# Editing an antibody against TnpV

Our target is the TnpV protein from Oscillospiraceae, or possibly one domain of it. The site is mostly helical, with tyrosines and other hydrophobic side chains set among charged ones.

Here is the target: MIIRSKDKVQAGGKNKPVWVLDTDALTVTYNTPDADPSVTTFSSDHIKYHLHYSAEYRPTRLKKLVNDGTILGYLTELDRSVAEAIERQVGKMLENDVEYIRAVAVRDLAKARGLENMDRLIAREPVYEAMVYV

And here is our starting antibody Fv: VH: QVQLQQSGPRLVRPSQTLSLTCAISGDSVNKWFIQWSWIRQSPSRGLEWLGRTLYDSTFKNDYAVSVKSRITVNPDTSRNQFTLQLNSVTPEDTALYYCARSNPPQDPGAFDYWGQGTLVTVSS VL: QSALTQPASVSGSPGQSITISCTGTSSDIGGYGYVSWYQQHPDKAPKVLLYDVSKRPSGVSSRFSGSKSGNTASLTISGLQAEDQADYHCSSYVGPLFIVFGGGTKLTVL

Computed backbone of the complex, before any changes:
């Protein structure tokens, strides 16, 4: 899905949208009259899932963010805050994960890494419900 | 609106492969965020989740630990269906098999649509 | 993986309220786990009654309510009716992809 801002800028004899969001490529493009477009690409699962969720269930809000010129700041802050929330939740889970603690204590690093990966998947779910699927 | 129609053989011999199909109408097997699961029910073990497929640009599969070595779930976008393949069956695999849909972003932890069920007997 | 513990049977008279318990661990019900409840009549597929502990899908009677405390979730059925006679199953997430079910509870309406 490609969303173009209503505001235009004159570049090379053409009117171009100031902001373009591509929810499939995960890109935000900023067009200016005197420079090449600035393209920001997101790579996180939570931005990918949030953009697809927003396109399906919140398309009007997504269009407003693009038209207001706030989409890049919105996605950048979301990307950071979701990552921080996941790390906090994982930390809480690992300090109470008896099997993880045992694996570290006996230096079974492959098992410890597998248990941490499982806890990370578990921690992600409530964070996504609160911050990504909104 | 959404309907899940199951098909497949009801009798399978030990050591063979159990294969079931779930045809989807009113939704798409490659709909983002929708999870397509197989669940079985037996008198001794009750309901047991076996595995699922989901689409997030590619199909990703996850399986219950108890069957992970023997199970495959195959989505098919051209036929709008998904299949269960369970290898090396024993009489312990005799059960009523269901396919089911879940939509975690909207209804986390819920299977909102179920197939009609297929009783599979594993016997010689 | 982890089985949730439900009573094998419960009974009640029409018009009364009953509660069915579902006990797990800190890794499922006691932790993050989303709790769901299903009603299953004989020879029918399960039908979701509640999800996310207490939320009712459209078309489910307000006589069905849910709660969670610690590692135990509860389904309460008020104003019992003969049609409530069925098996009831609880479930919980253990991580994003793993779901465990209780053993089921047979409700008899006397």
């Amino acid at each position: 899905m490609i969303i173009r801002s209503k505001d235009k800028v004159q570049a090379g004899g053409k009117n171009k949208p100031v902001w373009v969001l591509d929810t499939d490529a995960l890109t935000v493009t900023y067009n200016t009259p005197d420079a090449d477009p600035s393209v920001t690409t997101f790579s996180s699962d939570h931005i990918k899932y949030h953009l697809h969720y927003s396109a399906e269930y919140r398309p009007t809000r997504l269009k407003k963010l693009v038209n207001d010129g706030t989409i890049l700041g919105y996605l950048t802050e979301l990307d950071r805050s979701v990552a921080e929330a996941i790390e906090r939740q994982v930390g809480k889970m690992l300090e109470n994960d008896v099997e993880y603690i045992r694996a570290v204590a006996v230096r079974d690093l492959a098992k410890a890494r597998g248990l941490e990966n499982m806890d990370r998947l578990i921690a992600r779910e409530p964070v996504y419900e609160a911050m990504v699927y909104v | 609106q959404v309907q899940l129609q199951q098909s497949g053989p009801r009798l399978v011999r030990p050591s063979q492969t159990l294969s079931l199909t779930c045809a989807i109408s009113g939704d798409s097997v490659n709909k983002w965020f929708i999870q397509w699961s197989w669940i079985r029910q037996s008198p001794s073990r009750g309901l047991e989740w076996l595995g699922r497929t989901l689409y997030d640009s590619t199909f990703k599969n996850d399986y219950a630990v108890s069957v992970k070595s023997r199970i495959t779930v195959n989505p098919d976008t051209s036929r709008n269906q998904f299949t269960l393949q369970l290898n090396s069956v024993t009489p312990e695999d005799t059960a009523l098999y269901y396919c089911a849909r879940s939509n975690p972003p909207q209804d986390p932890g819920a299977f909102d649509y179920w197939g009609q069920g297929t009783l599979v007997t594993v016997s010689s | 993986q982890s089985a949730l513990t439900q009573p094998a049977s419960v009974s009640g008279s029409p018009g009364q309220s009953i509660t069915i318990s579902c006990t797990g661990t800190s890794s499922d019900i006691g932790g993050y786990g989303y709790v769901s409840w299903y009603q299953q009549h004989p020879d029918k597929a399960p039908k979701v009654l509640l999800y996310d502990v207490s939320k009712r899908p459209s078309g489910v009677s307000s006589r069905f309510s849910g709660s969670k405390s610690g590692n135990t979730a509860s389904l309460t059925i008020s104003g019992l009716q003969a049609e409530d006679q069925a098996d009831y199953h609880c479930s919980s997430y253990v991580g994003p992809l793993f779901i465990v079910f209780g053993g089921g509870t047979k409700l008899t309406v006397l």

Every structure and change in binding we discuss is predicted, not measured. Antibody residues carry H: or L: for the heavy or light chain and are numbered sequentially along each; target residues have no prefix.

At the outset, H:Trp32 and H:Phe33 lie against Tyr49 and His52, while H:Lys31 pairs with Glu56 and H:Asp56 with Lys48. The light chain meets the stretch from Met118 to Glu129. Each round edits the best design so far, the incumbent.

## Round 1: H:P104Y + H:P105H

We begin with neighboring prolines in CDR-H3. H:Pro104, which grazes Glu129, becomes tyrosine, and H:Pro105, resting against Tyr53 and Tyr133, becomes histidine. Judged against the incumbent, the predicted hold is far looser. No reliable pose emerges, and we cannot divide the blame.

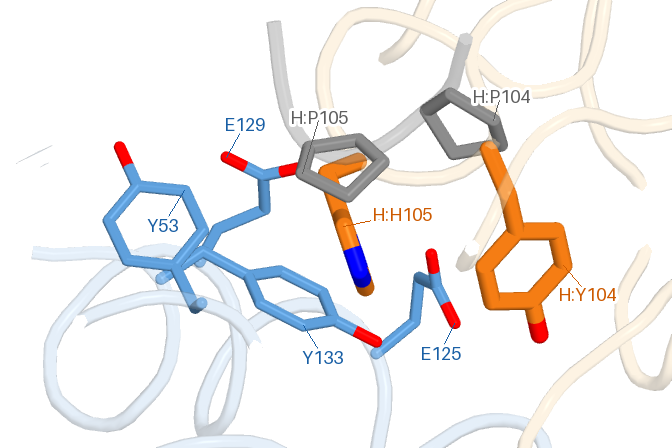
H:P104Y + H:P105H overlaid on the earlier pose, with old side chains gray, new ones orange, and target residues, including Tyr53, Glu129 and Tyr133, blue. Here and below, any dashes link polar atoms that lie close in one sampled model; a bond that most other predictions lack is treated as absent in the text.

## Round 2: H:P104D

Now H:Pro104 alone, at the edge of Glu129, becomes aspartate. Predicted engagement fades sharply, leaving no dependable pose. Repulsion from the glutamate could contribute, as could losing proline's rigidity.

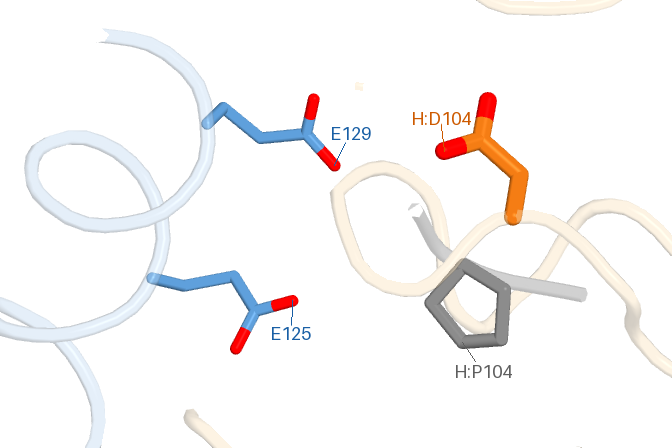
H:P104D overlaid on the earlier pose, beside Glu125 and Glu129.

## Round 3: H:Q106Y + L:P96F

H:Gln106 hydrogen-bonds to Tyr53 and leans on Tyr57, while L:Pro96, in CDR-L3, meets Glu125. Here making both aromatic greatly lowers modelled binding. Bulk may be the problem, but the pose is too uncertain to say.

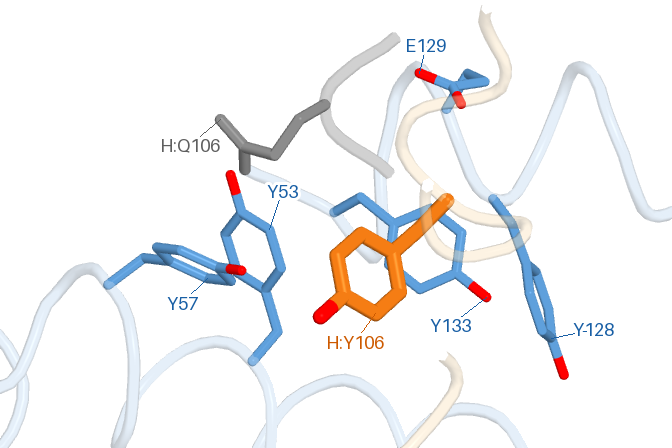
H:Q106Y overlaid on the earlier pose, near Tyr53, Tyr57 and Tyr133.

## Round 4: H:P105I

Consider isoleucine in place of H:Pro105, against Tyr53 and Tyr133. It worsens predicted binding severely, with no trustworthy pose. Hydrophobicity alone apparently cannot replace the ring.

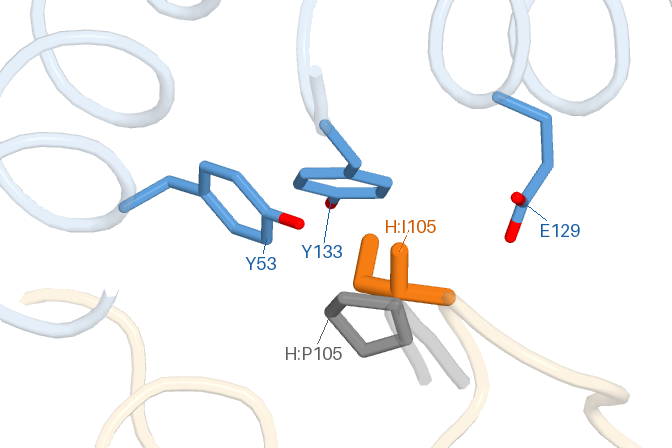
H:P105I overlaid on the earlier pose, with Tyr53, Glu129 and Tyr133.

## Round 5: H:P104A

Back at H:Pro104, just brushing Glu129, we try alanine. Expected affinity goes far down, and the placement is unresolved. Since a small neutral residue fares badly too, proline probably matters for shaping the loop.

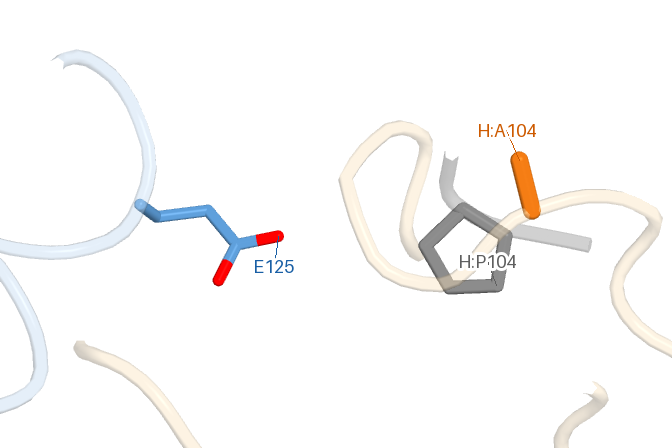
H:P104A overlaid on the earlier pose, near Glu125.

## Round 6: H:Q106P + L:P96G

Proline replaces H:Gln106 beside Tyr53 and Tyr57, and glycine replaces L:Pro96 beside Glu125. The computed verdict is strongly detrimental, without a convincing pose. One edit restricts a backbone and the other frees one, so either might disturb its loop.

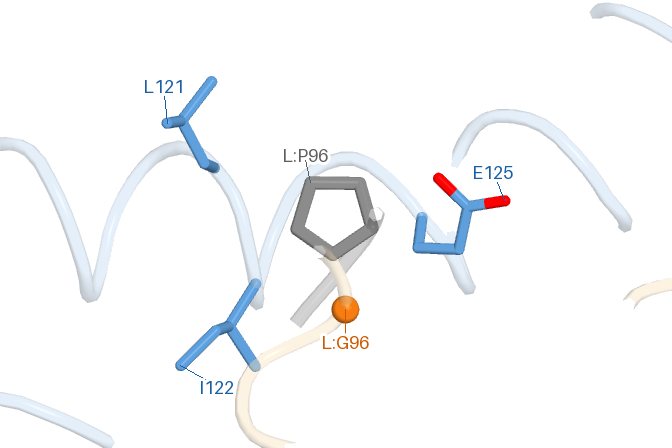
L:P96G overlaid on the earlier pose, with Leu121, Ile122 and Glu125.

## Round 7: L:G95E

L:Gly95, in CDR-L3, has no consistent target contact and becomes glutamate. Against the incumbent, still our starting design, the predicted grip is much weaker. We have no reliable contacts to read, though crowding or repulsion near Glu125 is plausible.

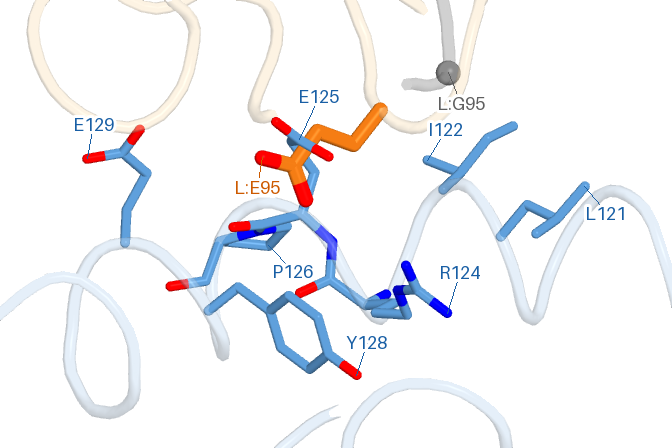
L:G95E overlaid on the earlier pose, near Ile122, Glu125 and Glu129.

## Round 8: L:Y34K

In CDR-L1, L:Tyr34 lies against Glu129 and becomes lysine. Modelled engagement intensifies, and this is our new incumbent. The lysine forms a salt bridge with Glu129, likely suiting the carboxylate better than an aromatic ring does. That seems to outweigh having the acidic L:Asp52 now close to the same glutamate.

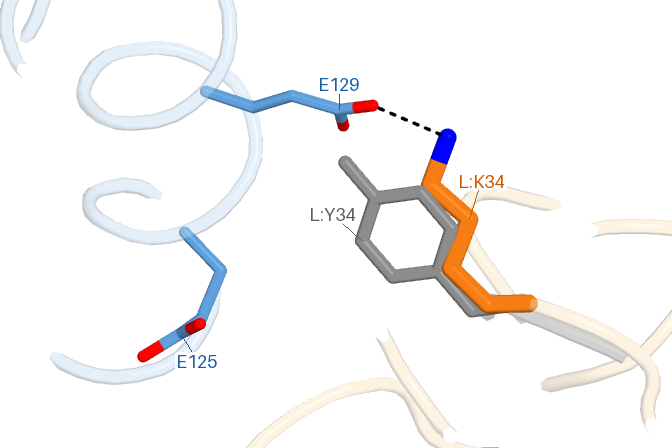
L:Y34K with Glu125 and Glu129.

## Round 9: H:Q106Y

In this incumbent, H:Gln106 rests on Tyr57. Here changing it to tyrosine lowers predicted binding. The new ring also rests on Tyr57, so the contacts do not explain the loss.

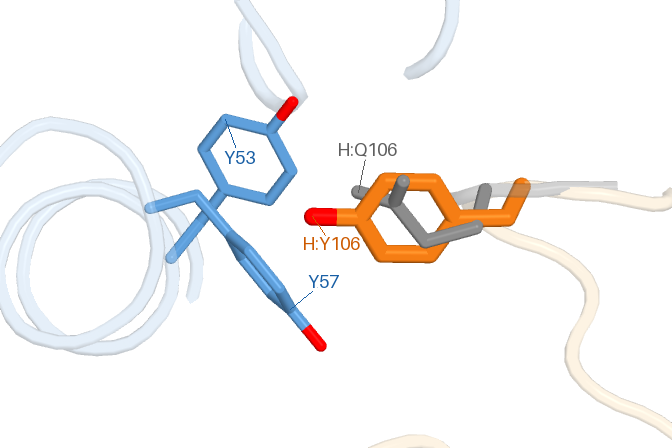
H:Q106Y beside Tyr53 and Tyr57.

## Round 10: H:G109A

Consider alanine at H:Gly109, a CDR-H3 position with no regular target partner. Computed binding becomes much worse, and no clear pose remains. The loop may need a backbone conformation or a tight fit that glycine allows.

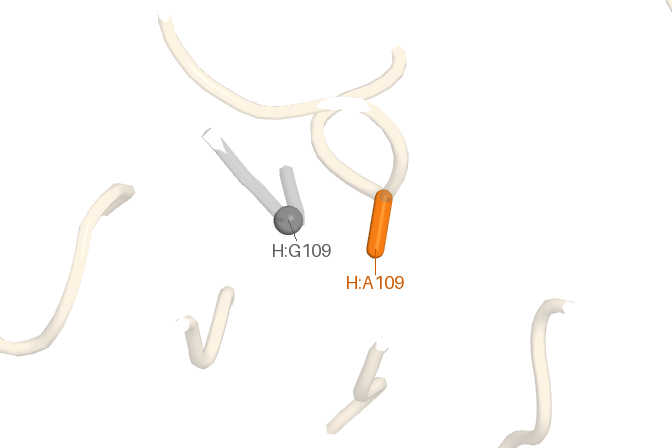
H:G109A, with no target residue near enough to draw.

## Round 11: H:K60L

H:Lys60, in CDR-H2, sits near another positive charge, the target's Lys48. With leucine there, expected affinity goes down. Leucine makes no lasting contact, and removing the apparent repulsion does not pay. Perhaps the lysine supports its own loop, but the target contacts cannot tell us.

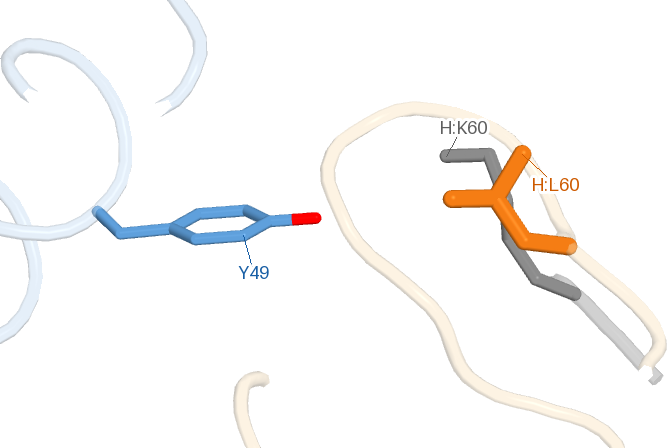
H:K60L near Tyr49.

## Round 12: L:G95R

L:Gly95, now skimming Glu125, becomes arginine. The predicted verdict is heavily detrimental. Arginine only grazes Ile122 and Glu125, while L:Phe98 loses its packing against Met118 and Ile122, and H:Asp56 loses its backbone hydrogen bond with Lys48. With both charges faring badly here, I suspect size or backbone geometry.

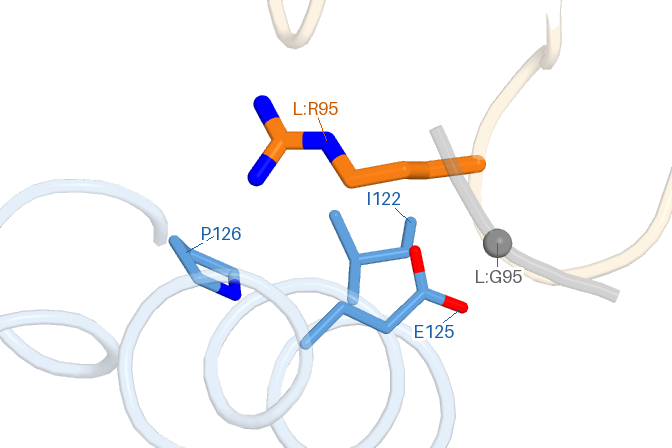
L:G95R with Ile122, Glu125 and Pro126.

## Round 13: H:P105F + L:K34Y

Phenylalanine replaces H:Pro105 against Tyr53 and Tyr133, and L:Lys34, the partner of Glu129, reverts to tyrosine. Next to the incumbent, the modelled hold is far looser, with no credible pose. The reversion gives up the salt bridge. But notice that this is also the starting design with only H:P105F added, which points to that edit for the lost pose.

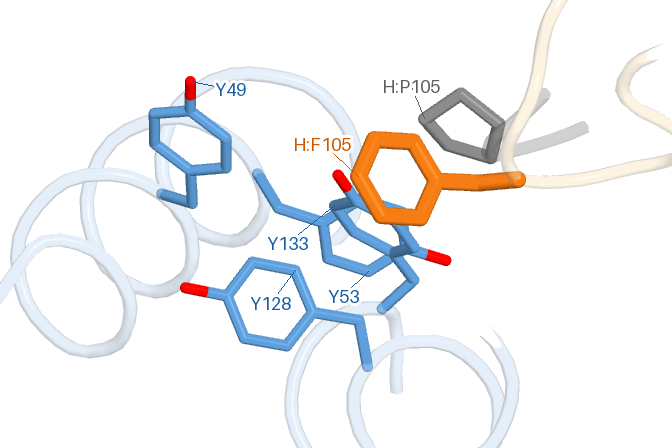
H:P105F overlaid on the earlier pose, among Tyr49, Tyr53, Tyr128 and Tyr133.

## Round 14: H:L54Y + H:Q106L

H:Leu54, in CDR-H2, has no stable target contact and becomes tyrosine; H:Gln106, against Tyr57, becomes leucine. Predicted engagement strengthens, and both edits join the incumbent. H:Tyr54 just reaches Tyr49, while H:Leu106 keeps no regular contact. These sparse contacts explain little, and we cannot credit either edit alone.

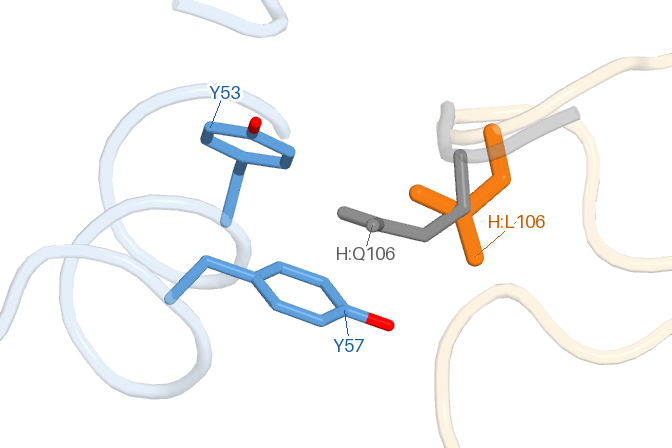
H:Q106L with Tyr53 and Tyr57.

## Round 15: H:Y54R + H:P105L

H:Tyr54, brushing Tyr49, becomes arginine, and H:Pro105, on Tyr53 and Tyr133, becomes leucine. Here the pair lowers computed binding. Arginine still brushes Tyr49, leucine adds Tyr57 to the proline's partners, and H:Asp56 and H:Ser57 gain contacts with Lys48. Yet H:Trp32 loses a hydrogen bond to His52, so the added contacts may come at the price of a poorer fit.

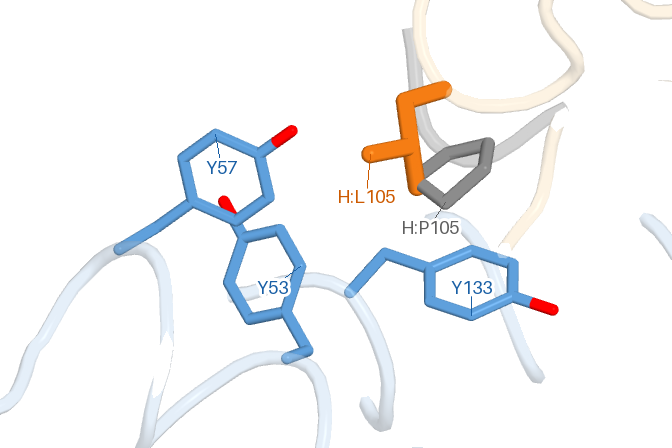
H:P105L among Tyr53, Tyr57 and Tyr133.

## Round 16: L:G95Y + L:P96N

Consider tyrosine at L:Gly95, which lightly touches Glu125, together with asparagine at L:Pro96, which grazes Leu121 and Glu125. The pair worsens predicted binding. Tyrosine settles against Ile122, asparagine against Glu125, and H:Leu106 against Tyr57. However, H:Trp32 loses its hydrogen bond to His52, and Lys48 loses both its salt bridge with H:Asp56 and its proximity to H:Lys60. Reshaping CDR-L3 may unsettle the heavy chain's grip.

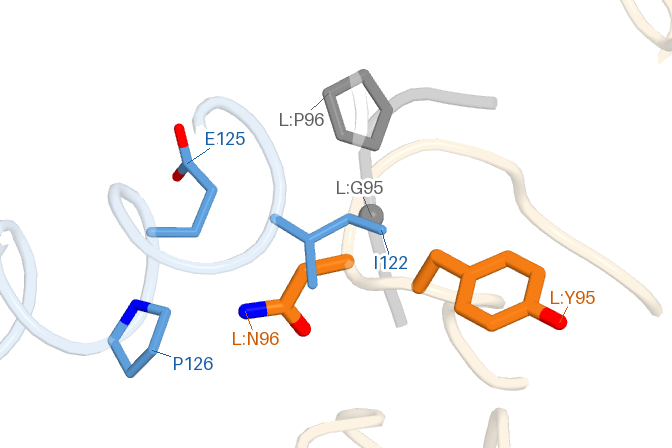
L:G95Y + L:P96N near Ile122, Glu125 and Pro126, with the old binder overlaid on the new pose.

## Round 17: H:L106K

H:Leu106, with no consistent target partner, becomes lysine. Expected affinity goes up, and we keep the edit. Lysine has no steady partner either, so direct contacts offer no explanation. It may suit an exposed position better, or feel a distant attraction to the site's glutamates.

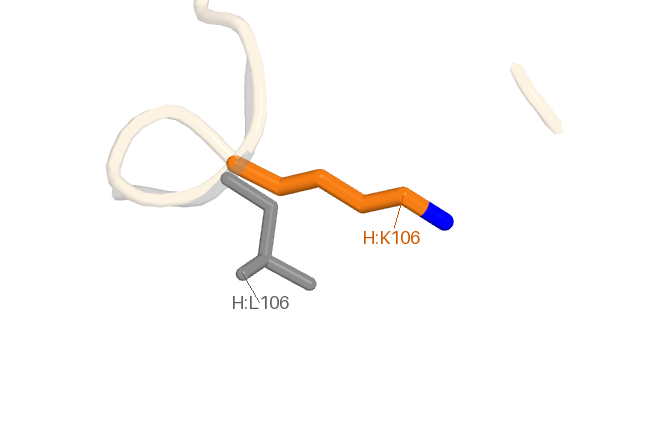
H:L106K, with no target residue near enough to draw.

## What this target wants

Our best design carries L:Y34K + H:L54Y + H:Q106K and is predicted to bind far better than the start, with a confidently modelled interface.

Here is its sequence: VH: QVQLQQSGPRLVRPSQTLSLTCAISGDSVNKWFIQWSWIRQSPSRGLEWLGRTYYDSTFKNDYAVSVKSRITVNPDTSRNQFTLQLNSVTPEDTALYYCARSNPPKDPGAFDYWGQGTLVTVSS VL: QSALTQPASVSGSPGQSITISCTGTSSDIGGYGKVSWYQQHPDKAPKVLLYDVSKRPSGVSSRFSGSKSGNTASLTISGLQAEDQADYHCSSYVGPLFIVFGGGTKLTVL

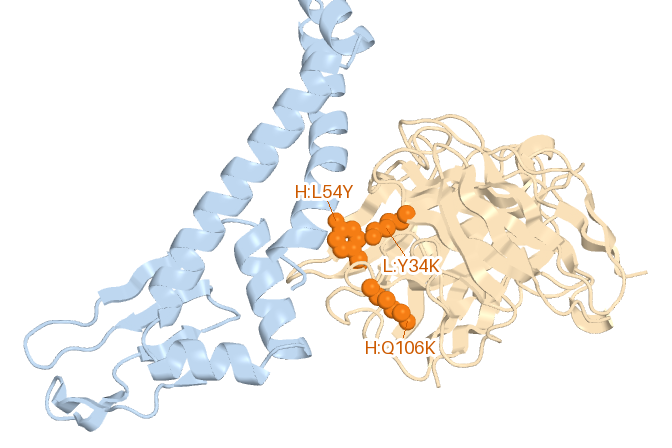
The final complex, with the target pale blue, the binder pale orange, and side chains that differ from the start as orange spheres.

The predictions favor aromatic and hydrophobic packing flanked by complementary charges. H:Trp32 and H:Phe33 cover the surface around Tyr49 and His52, and H:Pro105 meets Tyr53 and Tyr133. L:Pro96, L:Leu97 and L:Phe98 cover the patch formed by Met118, Leu121 and Ile122, while L:Tyr32 and L:Tyr93 hydrogen-bond to Glu129 and Glu125, respectively. H:Lys31 pairs with Glu56, and H:Asp56 with Lys48. Most of these positions go unedited, so their roles rest on the modelled structure.

The clearest predicted preference is for lysine at L:34, opposite Glu129. Lysine is also favored over leucine at H:106 and H:60, while tyrosine at H:54 is supported only as part of a pair.

Finally, the predictions favor leaving H:Pro104, H:Pro105, H:Gly109 and L:Gly95 alone, probably because they shape the loops. They argue against adding bulk there, even when the larger side chain reaches more of the target.